# Side-chain choices in a minibinder for a Dickeya methyltransferase

The target is methylated-DNA--protein-cysteine methyltransferase, a DNA repair protein from Dickeya. The site spans helices and neighbouring loops, mixing hydrophobic, polar and charged residues.

Target sequence: MATQQLDCPDSFPWRYADVTAADGCVTSVLFSNEQKPTRPDAVTQACCQQLQAYFAGQRTTFDLPLHQDATPFRRQVYARLLDIGYGVTRTYQQIAAAVGNPNGSRAVGMASSKNQISIIVPCHRVIATSGALTGYAGGLATKQWLLEHERRYAVSTATMSATIGAGADADAAPAGNRPL

Starting binder, 94 residues: QFSASARGDDGDYIRRRYEVRYVVDGEEVVARATVLFEPIPDGYKFFIYLKDGDDSALVDGTMKDQSPEQTVKATVVSTDGKESEIDVHLRRLD

Co-folded model of the target and the binder:
């Protein structure tokens, strides 16, 4: 088992992102305020590099082998979370329908709360139908920070892509969640 | 109809055995490894984790098909975080 810590931005609610890897896969990304002894490998290094670029607003997708122990239902939920684009949100009902259980919003909420790979498996992108932020392992301030971060840089990424070349990213919506 | 394996679903990658060969910093790496494959519209993403004592490398890239022998460009990340784009020779063992 390999471990590594990444310093989070000063504005983030937590000081560190704690990355764990095993058997060539990222197995967790969790937040903490305590510096810990670490035992990095190439997988934790790649993960920390990509998370650092994400926090800098330079990366919108992740390219890492992932594994977390999950029931078949939870695996389906996490796969549908991975389909949610950068700066985009879905409701718990939309995810429930996408996994073939349209009445399972509560079960999706439970599955999302058990996610061990924060940011990369983007459970922060799932919100209540009302638009309210509910249930996040790193706290609601963390969920709000991540959504605001992605909204800000989705606009910057779209502007940068239009200047340099092709890239149909997010539009320049001024506030709120971006609809699908 | 909904595929749970759309993006390597929690370690549910296609797995195949390869001989892996490349040169980094003037040193040749030759190893036998399990390559993890994730299908994409235009081929596959692949990941290789190599370990030798305390040293490790993550090798990742894309390919069009799973030809039994090919050379592909890939990114290599080592334990110290050094990243290189190099040619990687792959020969399927199974």
């Amino acid at each position: 088992m390999a471990t590594q810590q990444l310093d989070c931005p000063d504005s983030f609610p937590w000081r560190y992102a704690d990355v764990t890897a095993a058997d060539g896969c990222v197995t967790s990304v969790l937040f903490s305020n305590e510096q810990k002894p670490t035992r990095p490998d190439a997988v934790t290094q790649a993960c920390c590099q990509q998370l650092q670029a994400y926090f800098a607003g330079q990366r919108t997708t992740f390219d890492l082998p992932l594994h977390q122990d999950a029931t078949p239902f939870r695996r389906q939920v996490y796969a549908r979370l991975l389909d949610i684009g950068y700066g985009v949100t879905r409701t718990y009902q939309q995810i429930a329908a996408a996994v073939g259980n349209p009445n399972g919003s509560r079960a999706v909420g439970m599955a999302s709360s058990k996610n061990q790979i924060s940011i990369i498996v983007p459970c922060h992108r799932v919100i209540a139908t009302s638009g309210a932020l509910t249930g996040y392992a790193g706290g609601l301030a963390t969920k709000q920070w991540l959504l605001e971060h992605e909204r800000r840089y989705a606009v910057s990424t779209a502007t940068m892509s239009a200047t340099i070349g092709a890239g149909a990213d997010a539009d320049a919506a001024p506030a709120g969640n971006r609809p699908l | 109809q909904f595929s749970a394996s759309a993006r390597g679903d929690d370690g549910d990658y296609i797995r195949r055995r390869y001989e892996v060969r490349y040169v980094v910093d003037g040193e040749e790496v030759v190893a036998r490894a399990t390559v993890l494959f994730e299908p994409i519209p235009d081929g596959y993403k692949f990941f290789i984790y190599l370990k030798d004592g305390d040293d490790s490398a993550l090798v990742d890239g894309t390919m069009k098909d799973q030809s039994p022998e090919q050379t592909v460009k890939a990114t290599v990340v080592s334990t110290d975080g050094k990243e290189s784009e190099i040619d990687v020779h792959l020969r399927r063992l199974d």

All structures are computed, and outcomes reflect a model's scoring of the interface rather than measurements. Each variant is made from the template, the best design so far. Residues belong to the binder unless marked as the target's.

## R7W + L58V

How does the starting design respond to a loop tryptophan and a smaller side chain in strand 4?

Result: The variant is far inferior by the score. In the template, R7 grazes target F62 and L82, while L58 rests against target A42. The variant has no reliable pose, so contacts cannot separate the edits.

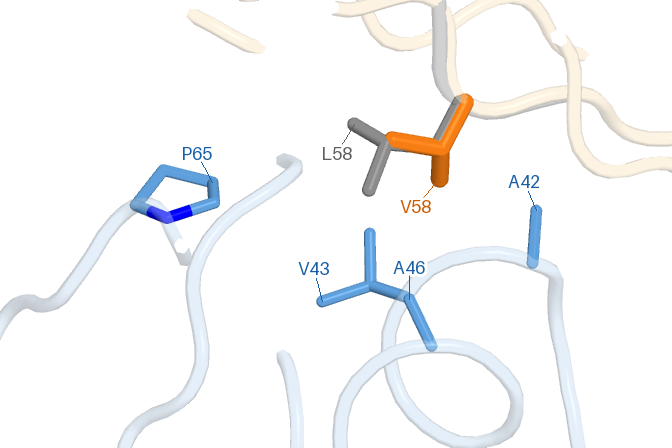
L58V on the template's pose near target A42, V43 and P65, with the old side chain gray, the new one orange and target residues blue. Here and below, any dashes link polar atoms that lie close in one sampled model; the description keeps to bonds found in a majority of the models.

## D9L + L36D

What if a loop aspartate and a strand 2 leucine trade identities?

Result: The modelled interaction gets much weaker. D9 originally brushes target R75 and A79, and L36 brushes target C25 and P65. Charge may be unwelcome at position 36, but the variant cannot be placed confidently.

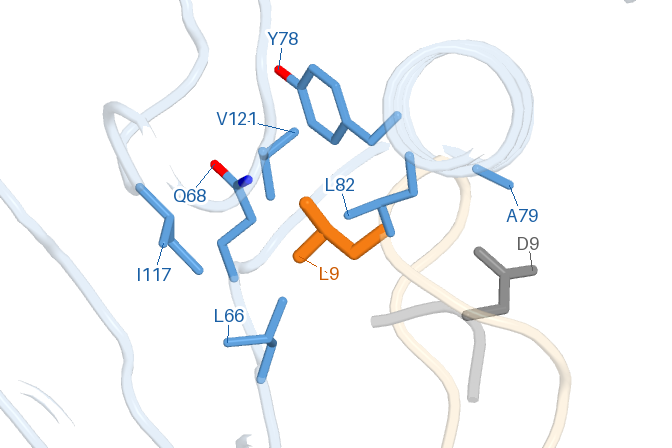
D9L on the template's pose, with target L66, Y78 and A79.

## F2P + G11A

What comes of restricting the backbone at two loop positions?

Result: By the score, this variant is far inferior. F2 has no lasting target contact, and G11 only skims target H67. Lost flexibility could matter, though there is no dependable pose to examine.

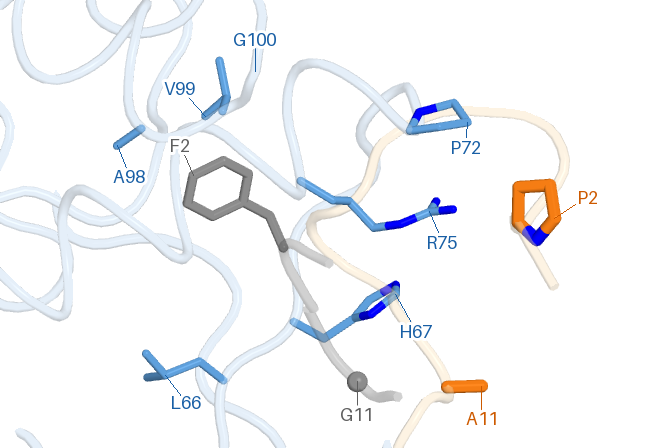
F2P + G11A on the template's pose, with target L66, H67 and R75.

## S78Q + E83S

How does a longer side chain in strand 5 fare alongside a shorter one in strand 6?

Result: The modelled interaction becomes far weaker, and the starting design remains the template. S78 lightly touches target A42 and Q45, as E83 does target Q49. These marginal contacts do not explain the loss, and the new pose is uncertain.

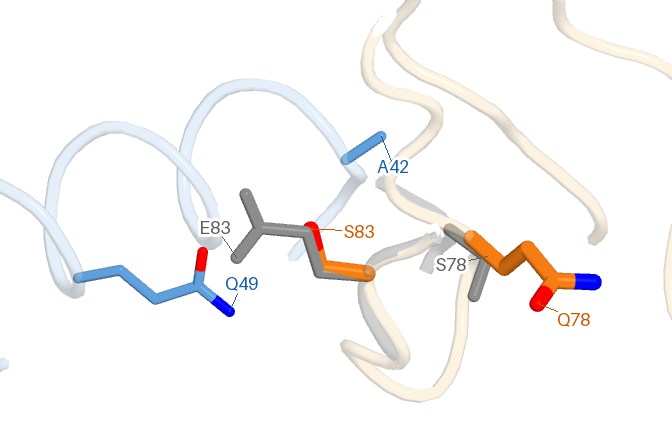
S78Q + E83S on the template's pose, beside target A42 and Q49.

## D10F + E83T

What happens when two acids give way to a loop phenylalanine and a strand 6 threonine?

Result: The variant is far superior by the score and becomes the template. D10 leans on target R75, whereas F10 nestles among target L66, H67, Q68, R75, Y78, L82 and V121, with backbone hydrogen bonding to that arginine. Position 83 merely trades a faint contact with target Q49 for one with Q45.

Burying a ring in this largely hydrophobic pocket probably drives the gain, although neither edit is isolated. The pose also shifts, bringing R7 against target A79 and L82.

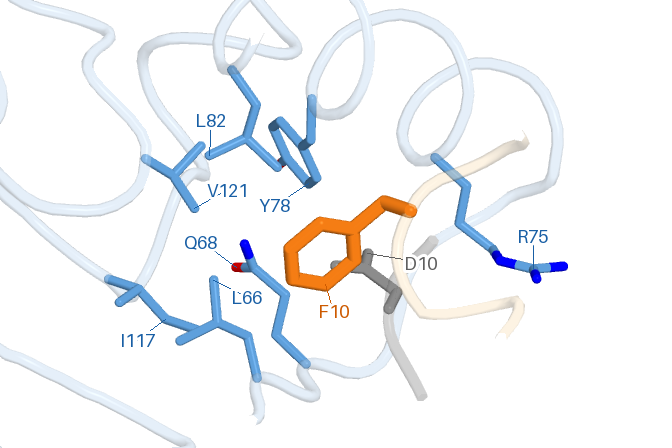
D10F among target L66, R75, Y78, L82 and V121.

## G8I + D9L

What is the effect of making two adjacent loop residues hydrophobic?

Result: The modelled interaction gets stronger, and both edits carry forward. I8 loses glycine's light contacts with target A79 and R80, and L9 only grazes target A79. Elsewhere, T83 and the G81 backbone gain hydrogen bonds to target Q49 while R7 loses its contacts, so the benefit may be indirect.

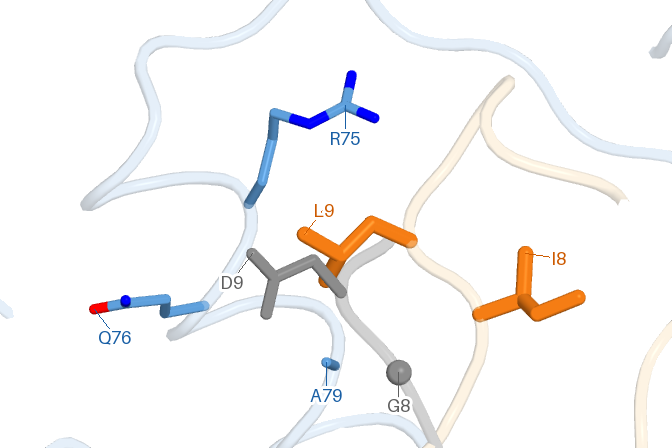
G8I + D9L near target R75, Q76 and A79.

## F2P + T79S

How does the loop proline behave when paired with serine in another loop?

Result: The score is about level, and the template stays. S79 keeps threonine's backbone hydrogen bond to target Q45 and adds packing against target D41, while P2 skims target R80. Tolerance of proline here points toward G11A in the earlier pair, though the templates differ.

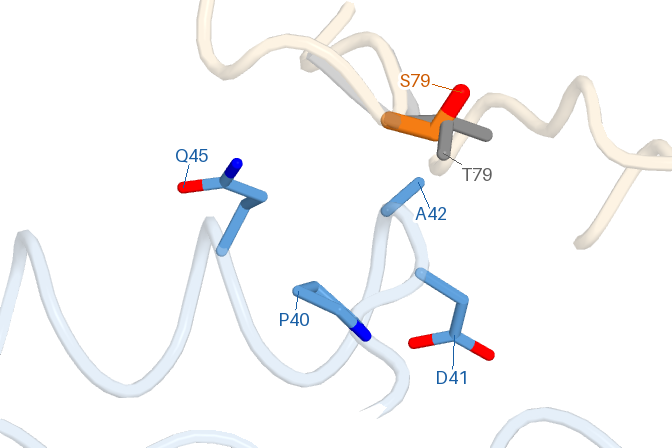
T79S beside target D41 and Q45.

## R7L + F47R

What follows from removing a loop arginine and placing one in strand 3?

Result: This pair is far inferior by the score. Neither R7 nor L7 holds a steady contact. Like F47, R47 lies against target D63, L64 and P65, and it adds a salt bridge to that aspartate. The charge pair plausibly cannot repay the loss of a flat, nonpolar ring.

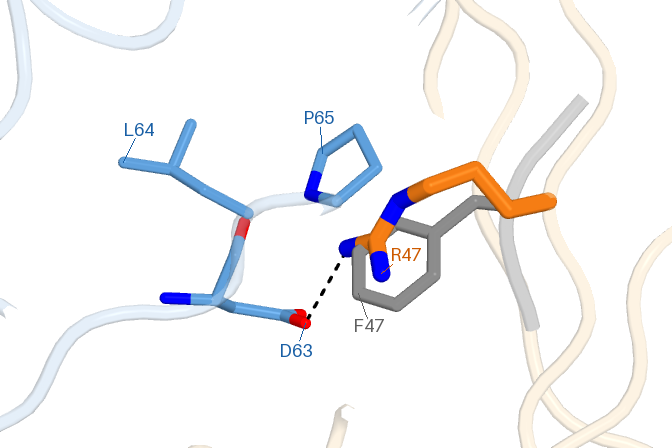
F47R against target D63, L64 and P65.

## L36V + Y49E

How do valine in strand 2 and glutamate in strand 3 compare with the template?

Result: The modelled interaction is much weaker, with no trustworthy pose. Y49 normally covers target G24 and V43 and hydrogen bonds to target D41, which glutamate might repel. However, both variants that alter L36 fare badly, so that leucine may matter despite its slight contacts.

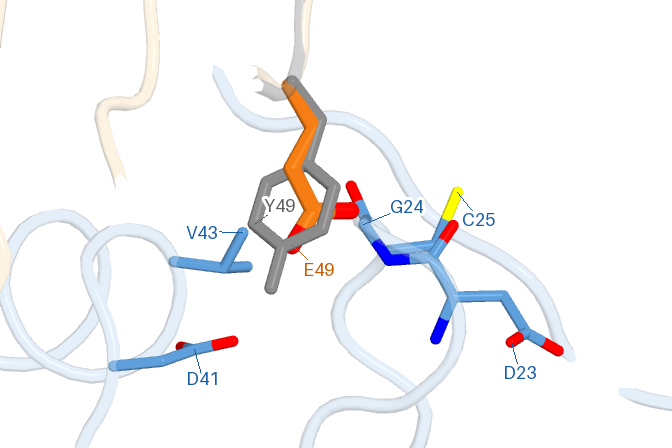
Y49E on the template's pose, near target G24, D41 and V43.

## A57I + G81L

What does added bulk in strands 4 and 6 do?

Result: It makes the design far inferior by the score. Position 57 skims target A42 either way. L81 loses glycine's backbone hydrogen bond to target Q49, and T79 loses its own to target Q45, suggesting that glycine allows a close approach to this helix.

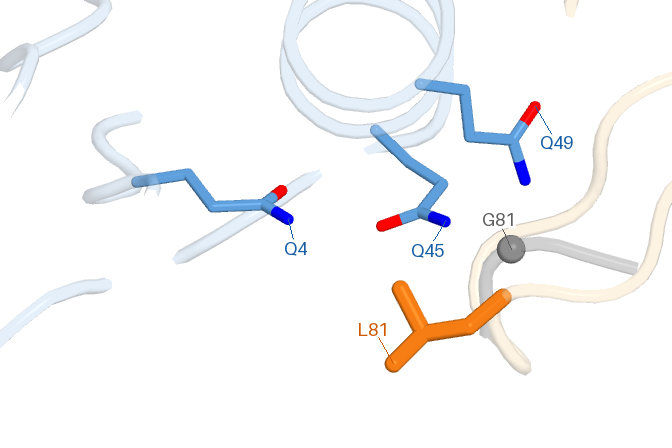
G81L beside target Q45 and Q49.

## F10L + Y49H

What if aromatic residues in a loop and in strand 3 both shrink?

Result: The modelled interaction is essentially unchanged, so the template is kept. L10 reaches less of the pocket but retains target L66, Y78 and L82. H49 still covers target G24 and V43 without bonding to target D41. The remaining packing appears sufficient.

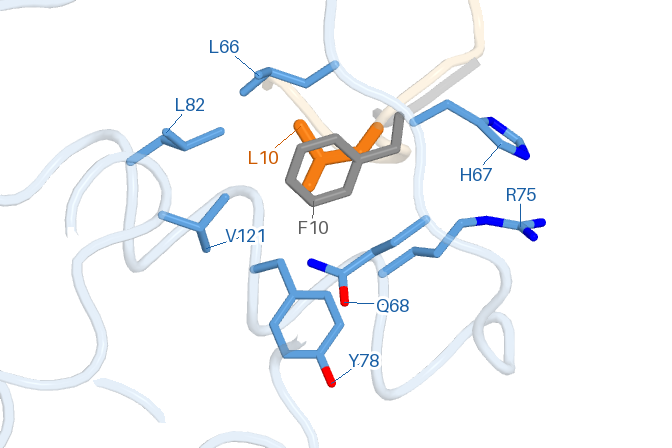
F10L among target L66, Y78 and L82.

## L9D + D60Y

How does restoring the loop aspartate combine with a tyrosine in strand 4?

Result: The combination is superior by the score and becomes the template. D60 sits near the like charge of target D63, whereas Y60 packs against that residue and hydrogen bonds to target Q50. D9 adds only glancing contacts with target R75 and Q76. Replacing repulsion with packing is the likelier cause, though the edits come together.

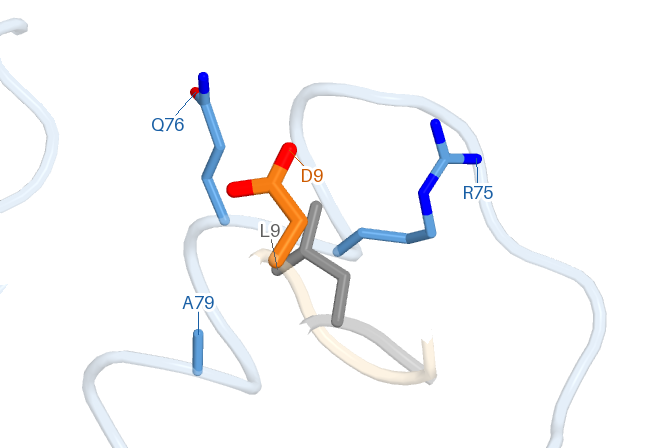
L9D near target R75, Q76 and A79.

## T79L + T83Y

What happens when threonines in a loop and in strand 6 become larger residues?

Result: The score hardly moves, and neither edit is kept. L79 exchanges a backbone hydrogen bond to target Q45 for packing against target P40, D41 and Q45. Positions 81 and 83 lose their bonds to target Q49, so gains and losses may cancel.

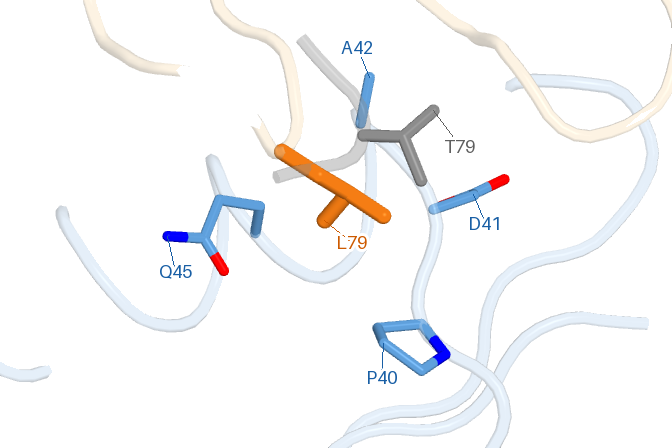
T79L beside target P40, D41 and Q45.

## F47L + Y60L

How does leucine perform in place of the rings in strands 3 and 4?

Result: The modelled interaction weakens sharply. L47 keeps target L64 and P65 but loses target D63, while L60 scarcely reaches target Q50 and D63. The pose shifts too. Broad rings probably cover this surface better, though either edit could be responsible.

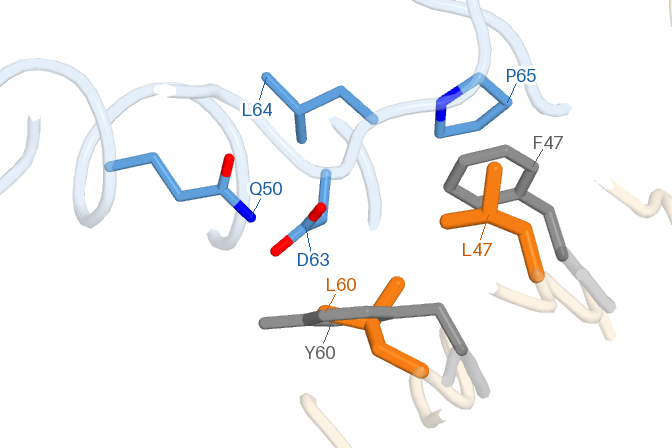
F47L + Y60L with target Q50, D63, L64 and P65.

## Y49F + Y60F

What if both of these strand tyrosines lose their hydroxyl groups?

Result: The variant roughly ties by the score, leaving the template in place. Hydrogen bonds to target D41 and Q50 disappear, but F49 still meets target G24 and V43, and F60 meets target D63. The rings seem to matter more than the hydroxyls.

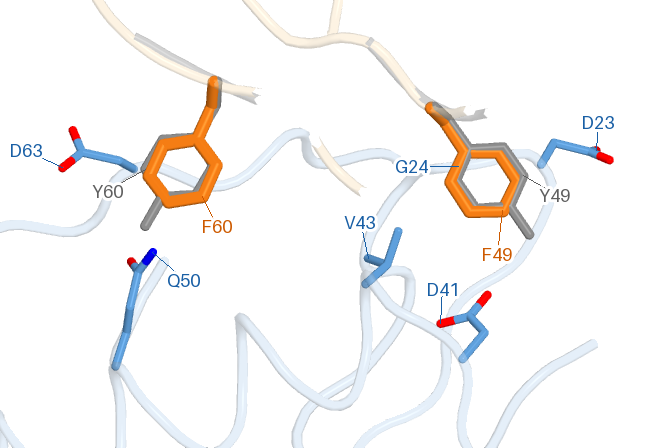
Y49F + Y60F with target D41, V43, Q50 and D63.

## S5V + P41I

What do branched hydrophobic residues contribute at these two loop positions?

Result: The modelled interaction stays about as strong, and the template stands. Neither position engages the target steadily before or after, consistent with the lack of change.

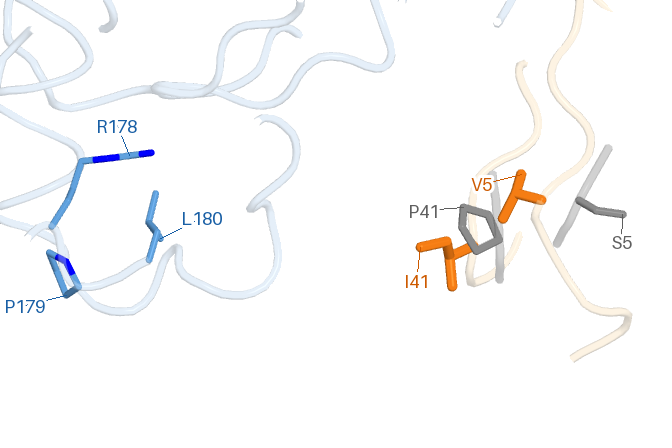
S5V + P41I with target R178, P179 and L180.

## What this target wants from a binder

The best design is the L9D + D60Y variant, far superior to the start by the score. Its net edits are G8I + D10F + D60Y + E83T.

Final sequence: QFSASARIDFGDYIRRRYEVRYVVDGEEVVARATVLFEPIPDGYKFFIYLKDGDDSALVYGTMKDQSPEQTVKATVVSTDGKTSEIDVHLRRLD

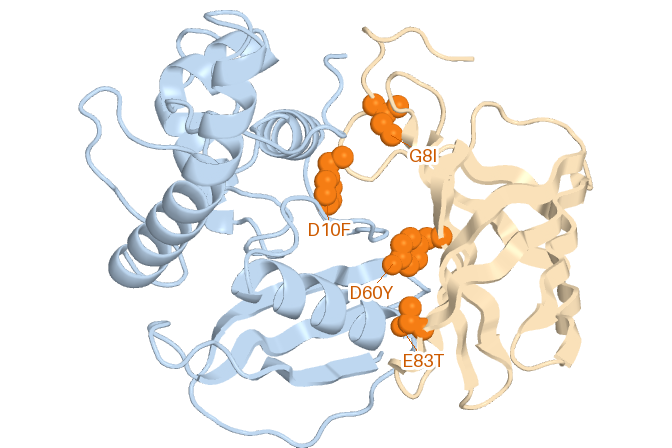
The final complex, with the target pale blue, the binder pale orange and side chains that differ from the start as orange spheres.

The predictions favor a hydrophobic residue at position 10, phenylalanine or leucine, against target L66, Y78 and L82. They also favor rings along the strands: phenylalanine at 47 over target D63 to P65, tyrosine, phenylalanine or histidine at 49 against target G24 and V43, and tyrosine or phenylalanine at 60 beside target D63. Around these, K45 forms a salt bridge with target D63, L58 rests on target A42, V43 and P65, and the G81 backbone bonds to target Q49.

Because the edits come in pairs, the cautions are inferences. The predictions favor avoiding acids at 10, 49 and 60, arginine at 47, leucine at 47 and 60 together, bulk at 81, and replacement of L36.